Biochemist: The target is a mycobacterial protein of the WXG100 family, and the binder is an antibody Fv directed at its helical surface.

Target: MASSNNLKVGPDDLRATSHTIRGLIDEFNGTMQHYLTTTQNLAGAGGWTGPASVANLASSEDIHRAQTNLTTRWTSLCDQIDAAAAHYEEQERVNAQRHAAVGHA

Starting design: VH: QVQLQESGPGLVKPSQTLSLTCTVSGYSITSSVYWNWIRQHPGKGLEWIGYILSSGYTSYNPSLKSRVTISRDTSKNQFSLKLSSVTAADTAVYYCARLESLHNYWGQGTLVTVSS VL: DVVMTQSPLSLPVTLGQPASISCRSSQSLLLLGSNFGLEWFQQRPGQSPRLLIYGASYRASGVPDRFSGSGSGTDFTLKISRVEAEDVGVYYCYQRFEVPFTFGQGTKLEIK

Folding the sequences together gives this model.
């Protein structure tokens, strides 16, 4: 249903937004996983330690934690966006049933 | 309908590796969904162990990170938990779960006892 | 780690009376706007946990409307307007704001 306010979107718009954000998260996770795997393989190839190798692994753990925290917050938001879409659909269904019932009274 | 089912040995000896598998039906684990392991100690609360994404990306509870591995087998629609070097403190009911607001599904849980 | 602290840990309630459970997080769970990474689970005896409330205040599908959630920032509350026999179990708050995801200690609700 179109509204007089562009800030009020329908369930399909909400799901499209969630889908787009989830796609960006997936791309980010894939890129970061590749980086982390490559870094770990390079550290492993040199044996288990030089100081630079140890420092690089610590940096990789920090990046992994930052990646996880970032994507966790965005995924939680996407989850709530999807739930809002489902809520709007249920309200639209209930309203349609009420209007059909009233119309026959 | 999505269902999750834990399977694996109910008894594990100390210092061995606890190994559990979650079989997912009604939904493909190749999608962008976070597949979780959670455990509950006898008479105690819930502890998040970690998750795996379809891409293979994992995140683990730091309290367990050195001992835990979560993996997936997309051909069997399964994901798995391995916890090494177990002690009696690892005795718990283990759950696999999808923890999304619209899609919150838990397995029935499987008790794993660590005892000689 | 975000520490989740519940009170009370034991909650005996008379059938038909209200019940209230508090949860405090060690840091803000604000995601964006008024959206919080805070959930409530119910675990009936012998069963797996069941999602009751997500986003601090939204009821999950199939959850009776006698359950409600409120709060913001670091302080959250689960309320049951009229306790029924089927409400016996342990209630957990849970944060999905940052890893490791953490649960409160649980509140055991019993009929007295």
């Amino acid at each position: 249903m179109a509204s007089s306010n562009n800030l009020k979107v329908g369930p399909d718009d909400l799901r499209a937004t969630s889908h787009t954000i989830r796609g960006l998260i997936d791309e980010f996770n894939g890129t970061m996983q590749h980086y982390l795997t490559t870094t770990q393989n390079l550290a492993g190839a040199g044996g288990w330690t030089g100081p630079a190798s140890v420092a690089n692994l610590a940096s990789s753990e920090d990046i992994h934690r930052a990646q996880t925290n970032l994507t966790t917050r965005w995924t939680s938001l996407c989850d709530q966006i999807d739930a809002a879409a489902a809520h709007y659909e249920e309200q639209e269904r209930v309203n349609a049933q009420r209007h059909a019932a009233v119309g026959h009274a | 309908q999505v269902q999750l089912q834990e399977s694996g040995p109910g008894l594990v000896k100390p210092s061995q590796t606890l190994s559990l598998t979650c079989t997912v039906s009604g939904y493909s684990i190749t999608s962008s969904v976070y597949w979780n392991w959670i455990r509950q100690h006898p008479g105690k609360g819930l502890e998040w162990i970690g998750y795996i994404l379809s891409s293979g990306y994992t995140s683990y509870n730091p309290s367990l990170k050195s001992r835990v591995t979560i993996s997936r087998d997309t051909s069997k629609n399964q994901f798995s938990l391995k916890l090494s070097s177990v002690t009696a403190a690892d005795t718990a009911v283990y759950y696999c779960a999808r923890l999304e607001s619209l899609h919150n599904y838990w397995g029935q849980g499987t008790l794993v006892t660590v005892s000689s | 780690d975000v520490v989740m602290t519940q009170s009370p840990l034991s909650l005996p309630v008379t059938l038909g009376q209200p019940a209230s459970i508090s949860c405090r997080s060690s840091q803000s769970l604000l995601l964006l706007g008024s959206n919080f990474g805070l959930e409530w689970f119910q675990q009936r005896p012998g069963q797996s946990p069941r999602l009751l409330i997500y986003g601090a205040s939204y009821r999950a599908s199939g959850v009776p409307d006698r359950f409600s959630g409120s709060g913001s920032g670091t302080d959250f509350t689960l309320k049951i307007s009229r306790v029924e026999a089927e409400d016996v179990g342990v209630y957990y708050c849970y944060q999905r704001f940052e890893v490791p995801f953490t649960f409160g200690q649980g509140t055991k609700l019993e009929i007295k």

What does the site look like?

Structural biologist: It is largely polar, with acidic D26 and D79, basic R73, and several threonines and amides. The structures are modelled, so every effect on binding is a prediction rather than a measurement. Numbering is sequential along each chain. Binder residues carry VH or VL, and unlabelled residues are the target's.

Biochemist: With VH S59E and VL Y54F, does the binder become less sticky?

Structural biologist: No, it is predicted to be about equally sticky. VH S59 only grazes T68, whereas the glutamate hydrogen-bonds to H64 and T68. Either ring at VL 54 rests on A83. Hydrogen bonds from VH S32 to D26 and VL R96 to S76 disappear, perhaps cancelling the gain. The starting sequence remains our working design.

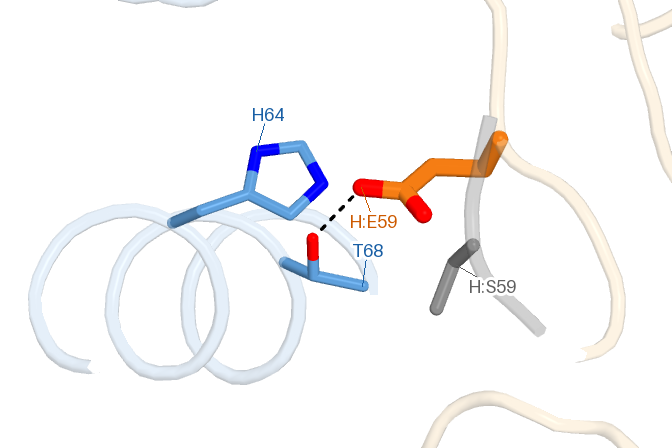
VH S59E beside H64 and T68, with the old side chain gray, the new one orange and target residues blue. Here and below, any dashes link polar atoms that lie close in one sampled model; the discussion ignores those that don't recur across predictions.

Biochemist: Does binding survive VL R96L and F97D intact?

Structural biologist: No, predicted binding weakens greatly. VL R96 forms a salt bridge with D79 and hydrogen-bonds to S76, while VL F97 lies against R73. Leucine cannot pair with a charge and aspartate has no ring, but the mutant cannot be placed reliably, so its contacts are unknown.

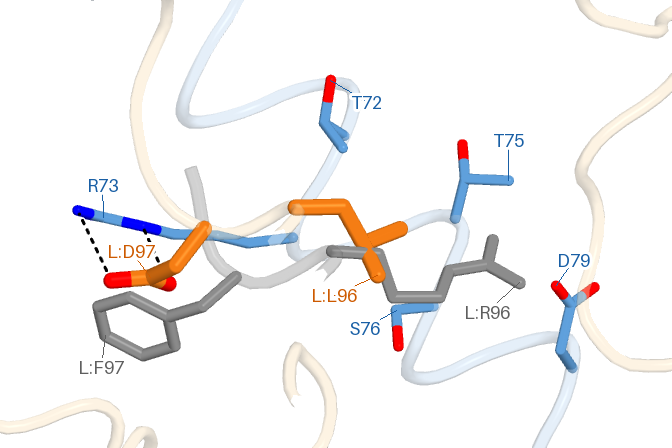
VL R96L and F97D with target R73, S76 and D79.

Biochemist: Is the mutant with VH E100H and VL L31Y, G55N and E98D a stronger or weaker binder?

Structural biologist: A far weaker one, as modelled. Removing VH E100 could ease repulsion from D79, but the set also alters VL L31 against R73, S76 and L77, adds bulk at VL 55 near Q80, and shortens the acid paired with R73. No dependable pose emerges to separate these effects.

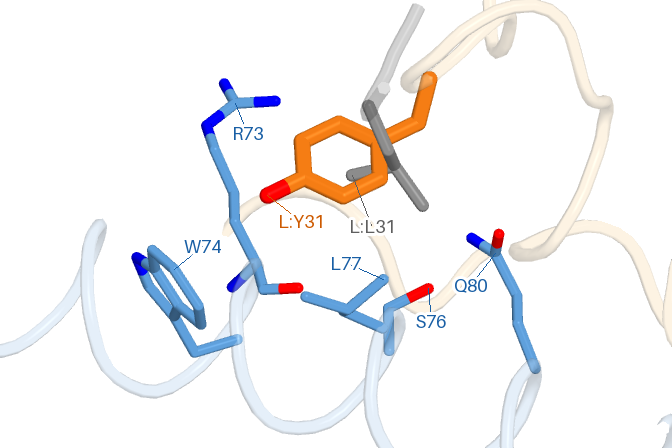
VL L31Y with target R73, S76 and L77.

Biochemist: Give a verdict on VL E98T: tighter, looser or the same?

Structural biologist: Looser, by prediction. Threonine is short and neutral and cannot reproduce the glutamate's salt bridge to R73. That is a plausible cause, although the mutant's placement is uncertain.

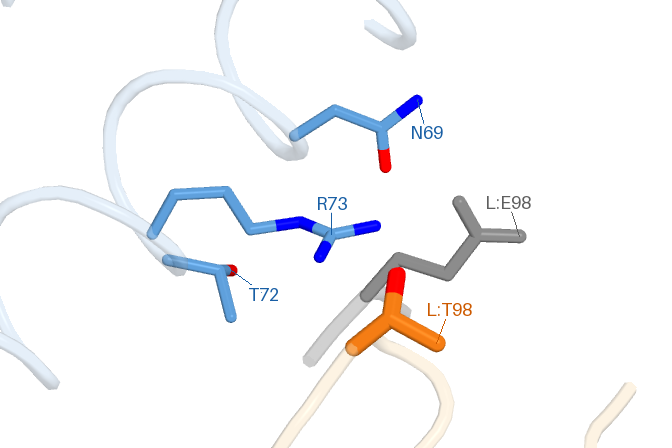
VL E98T with target N69, T72 and R73.

Biochemist: Are VH S32G and Y57L with VL L31F and E98D worth it?

Structural biologist: Probably not; binding is predicted to fall sharply. In the working design, VH S32 hydrogen-bonds to D26, VH Y57 does so to H64 and T68, and VL L31 and E98 both engage R73. All are altered together, and without a trustworthy pose none can take the blame.

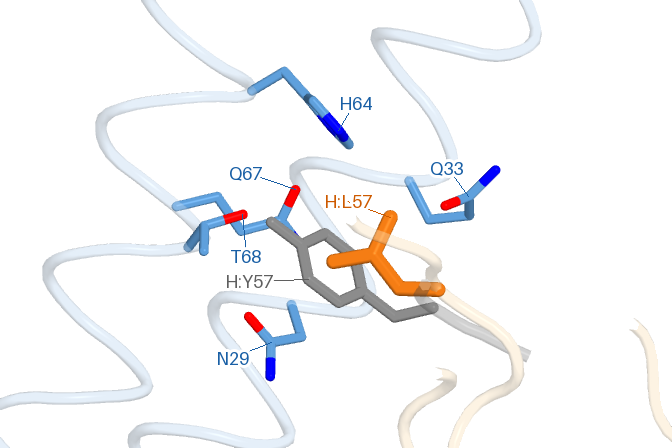
VH Y57L with target Q33, H64, Q67 and T68.

Biochemist: Do VH Y34D and E100M with VL L31K and F97Y make it less sticky?

Structural biologist: Yes, much less sticky in the prediction. VH Y34 gives up the side chain that hydrogen-bonds to T75, VH E100 loses its charge beside D79, and both VL edits change neighbours of R73. Lysine might repel that arginine, but the new geometry is unresolved.

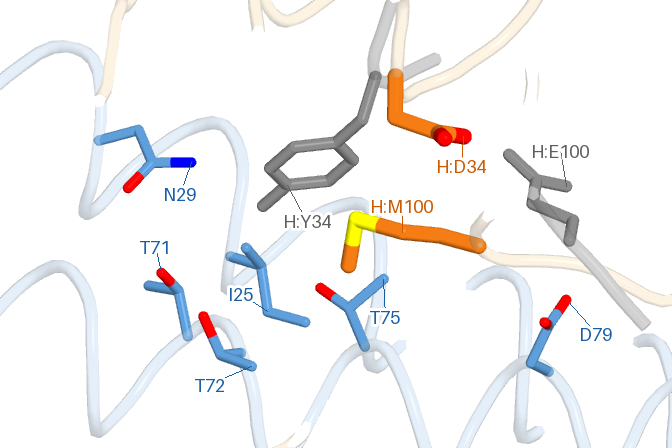
VH E100M and Y34D, laid onto the working design's pose, with target T75 and D79.

Biochemist: Does binding survive VH L53Q?

Structural biologist: Yes, and it is predicted to improve. Leucine simply leans on N29, whereas glutamine hydrogen-bonds to both D26 and N29. An amide can donate and accept hydrogen bonds, which probably suits this polar patch. VH Y57 also picks up contact with M32. This becomes the working design.

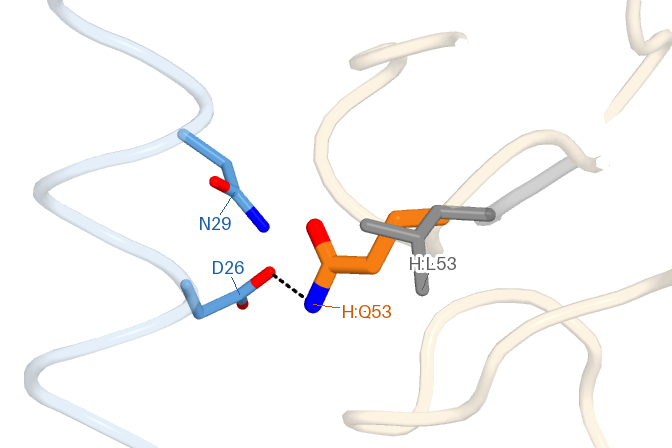
VH L53Q with target D26 and N29.

Biochemist: Which describes VH S55A, L99K and N104H with VL G37D: stronger or weaker?

Structural biologist: Stronger, as computed. Two positions without steady contacts now reach the target: VH K99 forms a salt bridge with D79, and VL D37 hydrogen-bonds to S76. VH A55 sits against D26 as the serine does, and VH 104 stays out of contact. The new polar pairs are the likeliest explanation, though neither is isolated. All four edits carry forward.

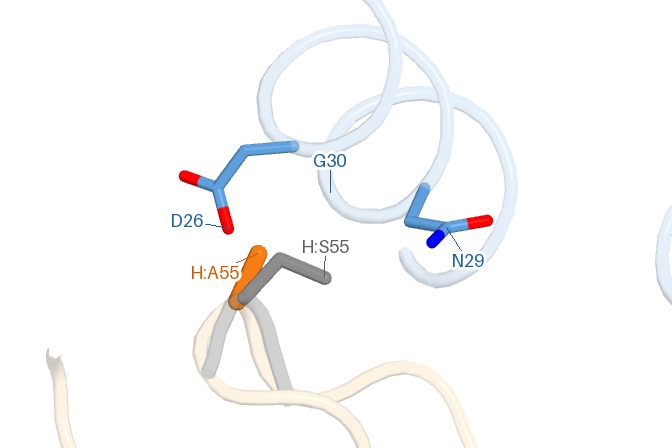
VH S55A with target D26, N29 and G30.

Biochemist: Your verdict on VH S31I, Y34R and Y57L with VL L31F?

Structural biologist: Tighter in the model, with a shifted pose. VH L57 trades the tyrosine's hydrogen bonds for contact with N29, Q67 and T71. VH R34 loses the hydrogen bond to T75 and only skims the target, and VH I31 makes no steady contact. VL F31 covers R73 and S76, while VL F36 settles against D79 and Q80. The local contacts don't readily explain the gain; the overall fit may be better. All four are kept, including VH Y57L and VL L31F, which also appear in an earlier losing set.

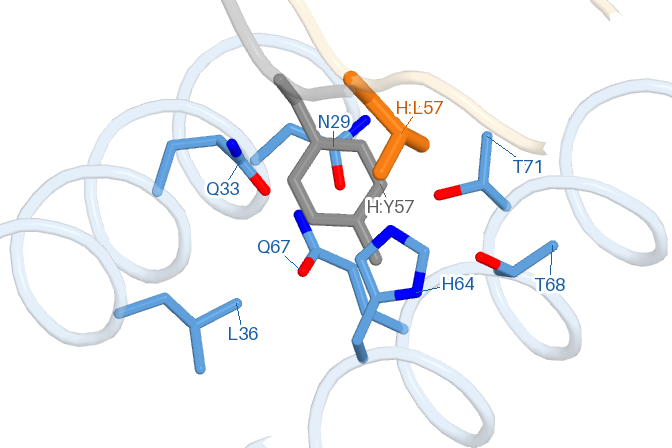
VH Y57L with target N29, H64, Q67 and T71.

Biochemist: I'm thinking about VL F31D. Worth it?

Structural biologist: Probably not; binding is expected to fall. Aspartate gains a salt bridge to R73, but the ring's packing on R73 and S76 goes, and VL F36 comes away from D79, Q80 and A83. Nonpolar coverage seems worth more here than another charge pair, so the phenylalanine stays.

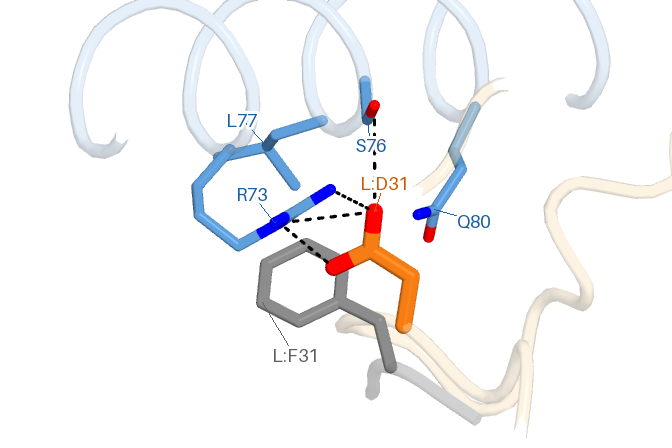
VL F31D with target R73, S76, L77 and Q80.

Biochemist: With VH G56S and VL D37L, is it less sticky?

Structural biologist: Yes, far less, by prediction. In the working design VL D37 pairs with R73 and hydrogen-bonds to S76; leucine can only lie against them. VH 56 loses its faint contact with Q33. The pose moves, and although VH R34 gains a salt bridge to D79, VH S32 and S54 lose their hydrogen bonds to D26. Those polar losses plausibly dominate.

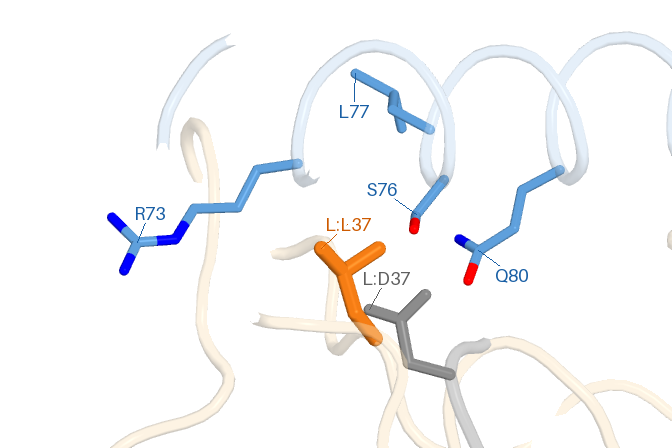
VL D37L with target R73 and S76.

Biochemist: Does binding come through VH S54K, A55L and L57Q with VL F31Y intact?

Structural biologist: No, modelled binding weakens severely. VH K54 replaces hydrogen bonds to D26 and N29 with a salt bridge to D26. VH L55 leaves N29, VH Q57 keeps N29 but loses Q67 and T71, and VL Y31 keeps only R73. The pose shifts and the VH T58 backbone releases H64, suggesting that this loop accommodates the extra bulk poorly.

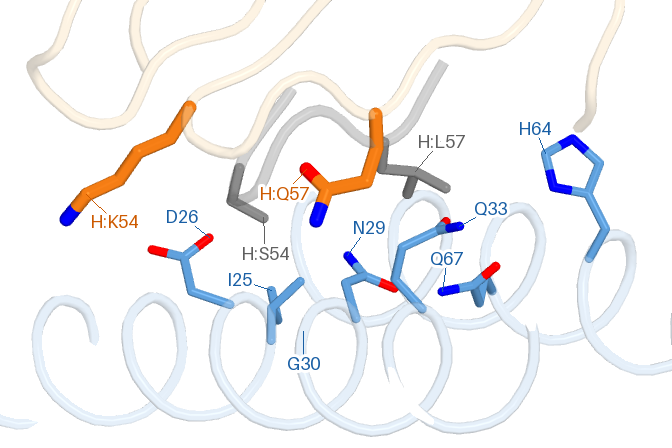
VH L57Q and S54K with target D26, N29 and Q67.

Biochemist: Stronger or weaker with VH S32K and S59Q plus VL L32G and F36I?

Structural biologist: Much weaker, as predicted. VH K32 lies along R22, G23 and D26 without the serine's hydrogen bond, while VH Q59 gains one to T68. VL G32 gives up a marginal touch on L77, and VL I36 loses the ring's contacts with D79, Q80 and A83. That last loss is a reasonable suspect, but it isn't isolated.

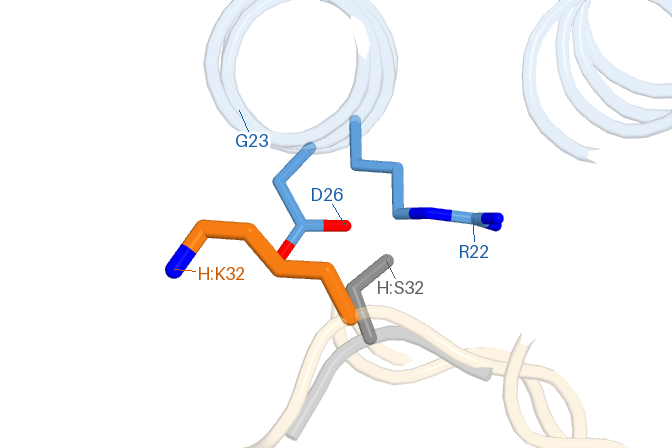
VH S32K with target R22, G23 and D26.

Biochemist: Tighter, looser or the same for VH S32R and G56I with VL D37F and V99I?

Structural biologist: Looser in the prediction. VH R32 gains a salt bridge to D26, VH I56 reaches D26 and N29, and the contact at VL 99 moves from T68 to T72. VL F37 covers more surface but forfeits the aspartate's bonds to R73 and S76. The pose shifts, costing VH contacts with H64 and Q67. The additions apparently don't repay what is displaced.

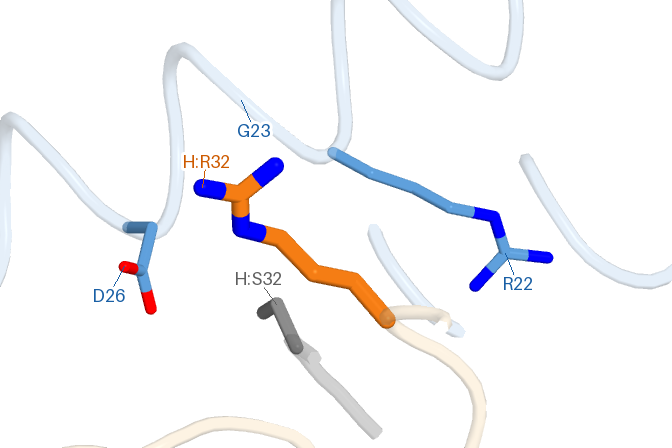
VH S32R with target R22, G23 and D26.

Biochemist: Would VH Q53S, L57Q and E100G with VL R96D be worthwhile?

Structural biologist: Probably not; a large drop is predicted. The set changes VH Q53, here hydrogen-bonded to T75, and VH L57, which touches N29, Q67 and T71. It removes one acid near D79 but turns that residue's partner, VL R96, into another. Repulsion is plausible, though no reliable pose confirms it.

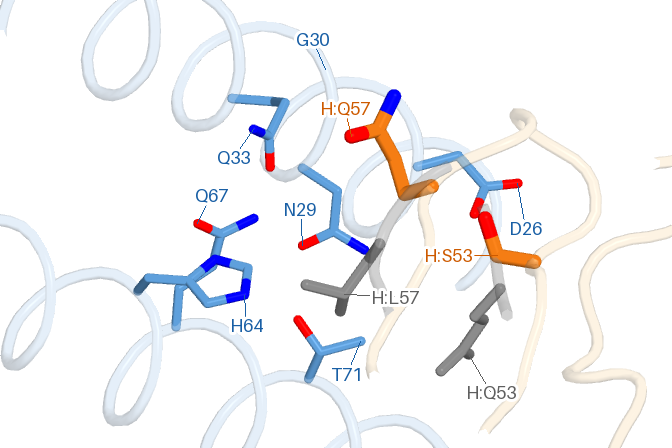
VH L57Q and Q53S with target D26, N29, Q67 and T71.

Biochemist: Do VH S54V and VL F97H leave it less sticky?

Structural biologist: Yes, much less, as computed. Valine lacks the hydroxyl of VH S54, which hydrogen-bonds to D26 and N29, and histidine offers R73 a smaller, more polar ring than VL F97. Either could matter, and the mutant's docking is too uncertain to say which.

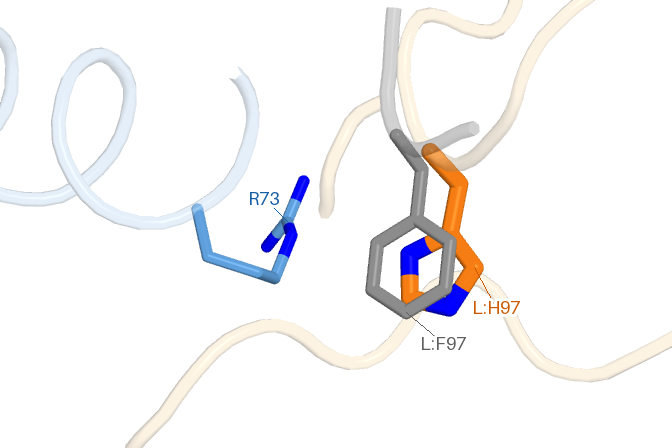
VL F97H, laid onto the working design's pose, with target R73.

Biochemist: Does binding survive VH S32G and VL L32M?

Structural biologist: Yes, and the prediction improves. VH G32 still hydrogen-bonds to D26, now through its backbone, so the serine side chain appears dispensable. VL 32 goes from brushing L77 to no steady contact, and VH R34 takes over from VH L57 against T71. Glycine's flexibility may help, but the contacts don't clearly explain the gain. Both edits join the working design.

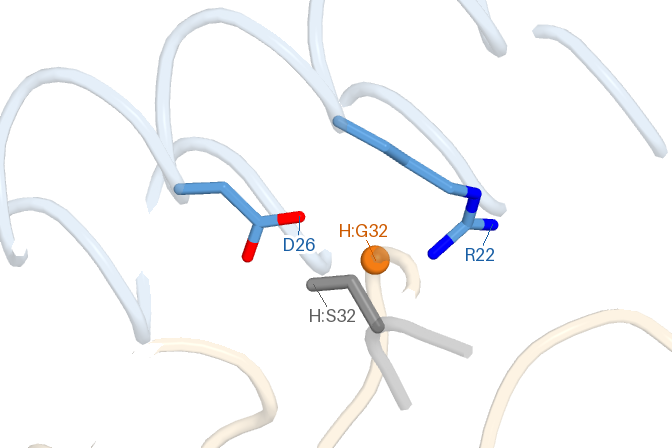
VH S32G with target R22 and D26.

Biochemist: Is the VH T30Y, V33W, Y51L and L57T mutant stronger or weaker?

Structural biologist: Far weaker, as modelled. The new aromatics at VH 30 and 33 find little or nothing to touch. VH L51 meets T68, and VH T57 exchanges packing on N29 and Q67 for a hydrogen bond to Q67. New hydrogen bonds form to T71, but VH G32 and Q53 both release D26, which may be the greater cost.

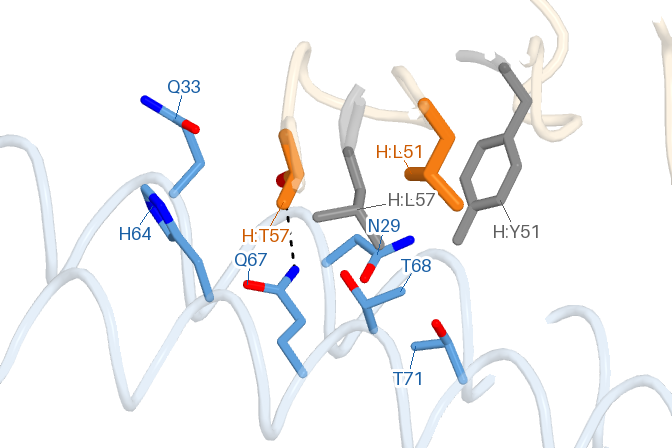
VH L57T and Y51L with target N29, Q67, T68 and T71.

Biochemist: Which design is best overall?

Structural biologist: The one carrying VH S31I, S32G, Y34R, L53Q, S55A, Y57L, L99K and N104H, with VL L31F, L32M and G37D. It is predicted to bind far better than the start, with a confidently modelled interface.

Final design: VH: QVQLQESGPGLVKPSQTLSLTCTVSGYSITIGVRWNWIRQHPGKGLEWIGYIQSAGLTSYNPSLKSRVTISRDTSKNQFSLKLSSVTAADTAVYYCARKESLHHYWGQGTLVTVSS VL: DVVMTQSPLSLPVTLGQPASISCRSSQSLLFMGSNFDLEWFQQRPGQSPRLLIYGASYRASGVPDRFSGSGSGTDFTLKISRVEAEDVGVYYCYQRFEVPFTFGQGTKLEIK

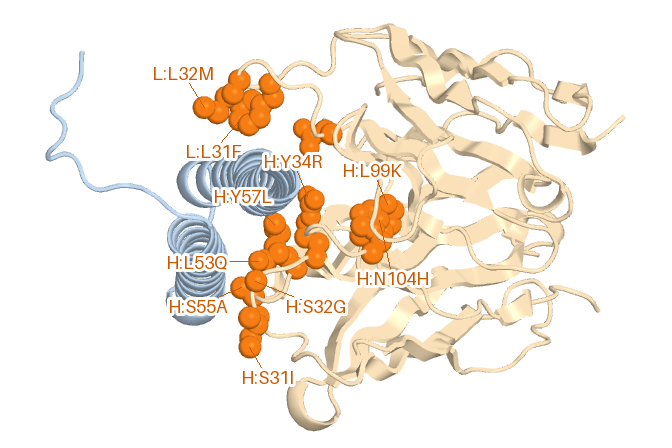
The final complex, with the target pale blue, the binder pale orange and side chains that differ from the start as orange spheres.

Biochemist: So what does this target want from a binder?

Structural biologist: Around D26 and N29, the predictions favor neutral hydrogen-bonding groups: glutamine at VH 53, serine at VH 54 and the backbone of VH G32. Only the glutamine's benefit is shown by a single edit. Along the other helix, they favor complementary charges, VL D37 for R73 and VL R96 for D79, surrounded by nonpolar packing. VL F31 and F97 cover R73, VL F36 spans D79, Q80 and A83, and VH L102 meets D82 and A83, while VH L57 bridges N29 and Q67.

They disfavor replacing the ring at VL 31 with an acid and, on evidence from combined edits, removing those charge partners or crowding D26 with larger side chains. A new salt bridge is no assurance of better predicted binding when existing contacts are lost along with it.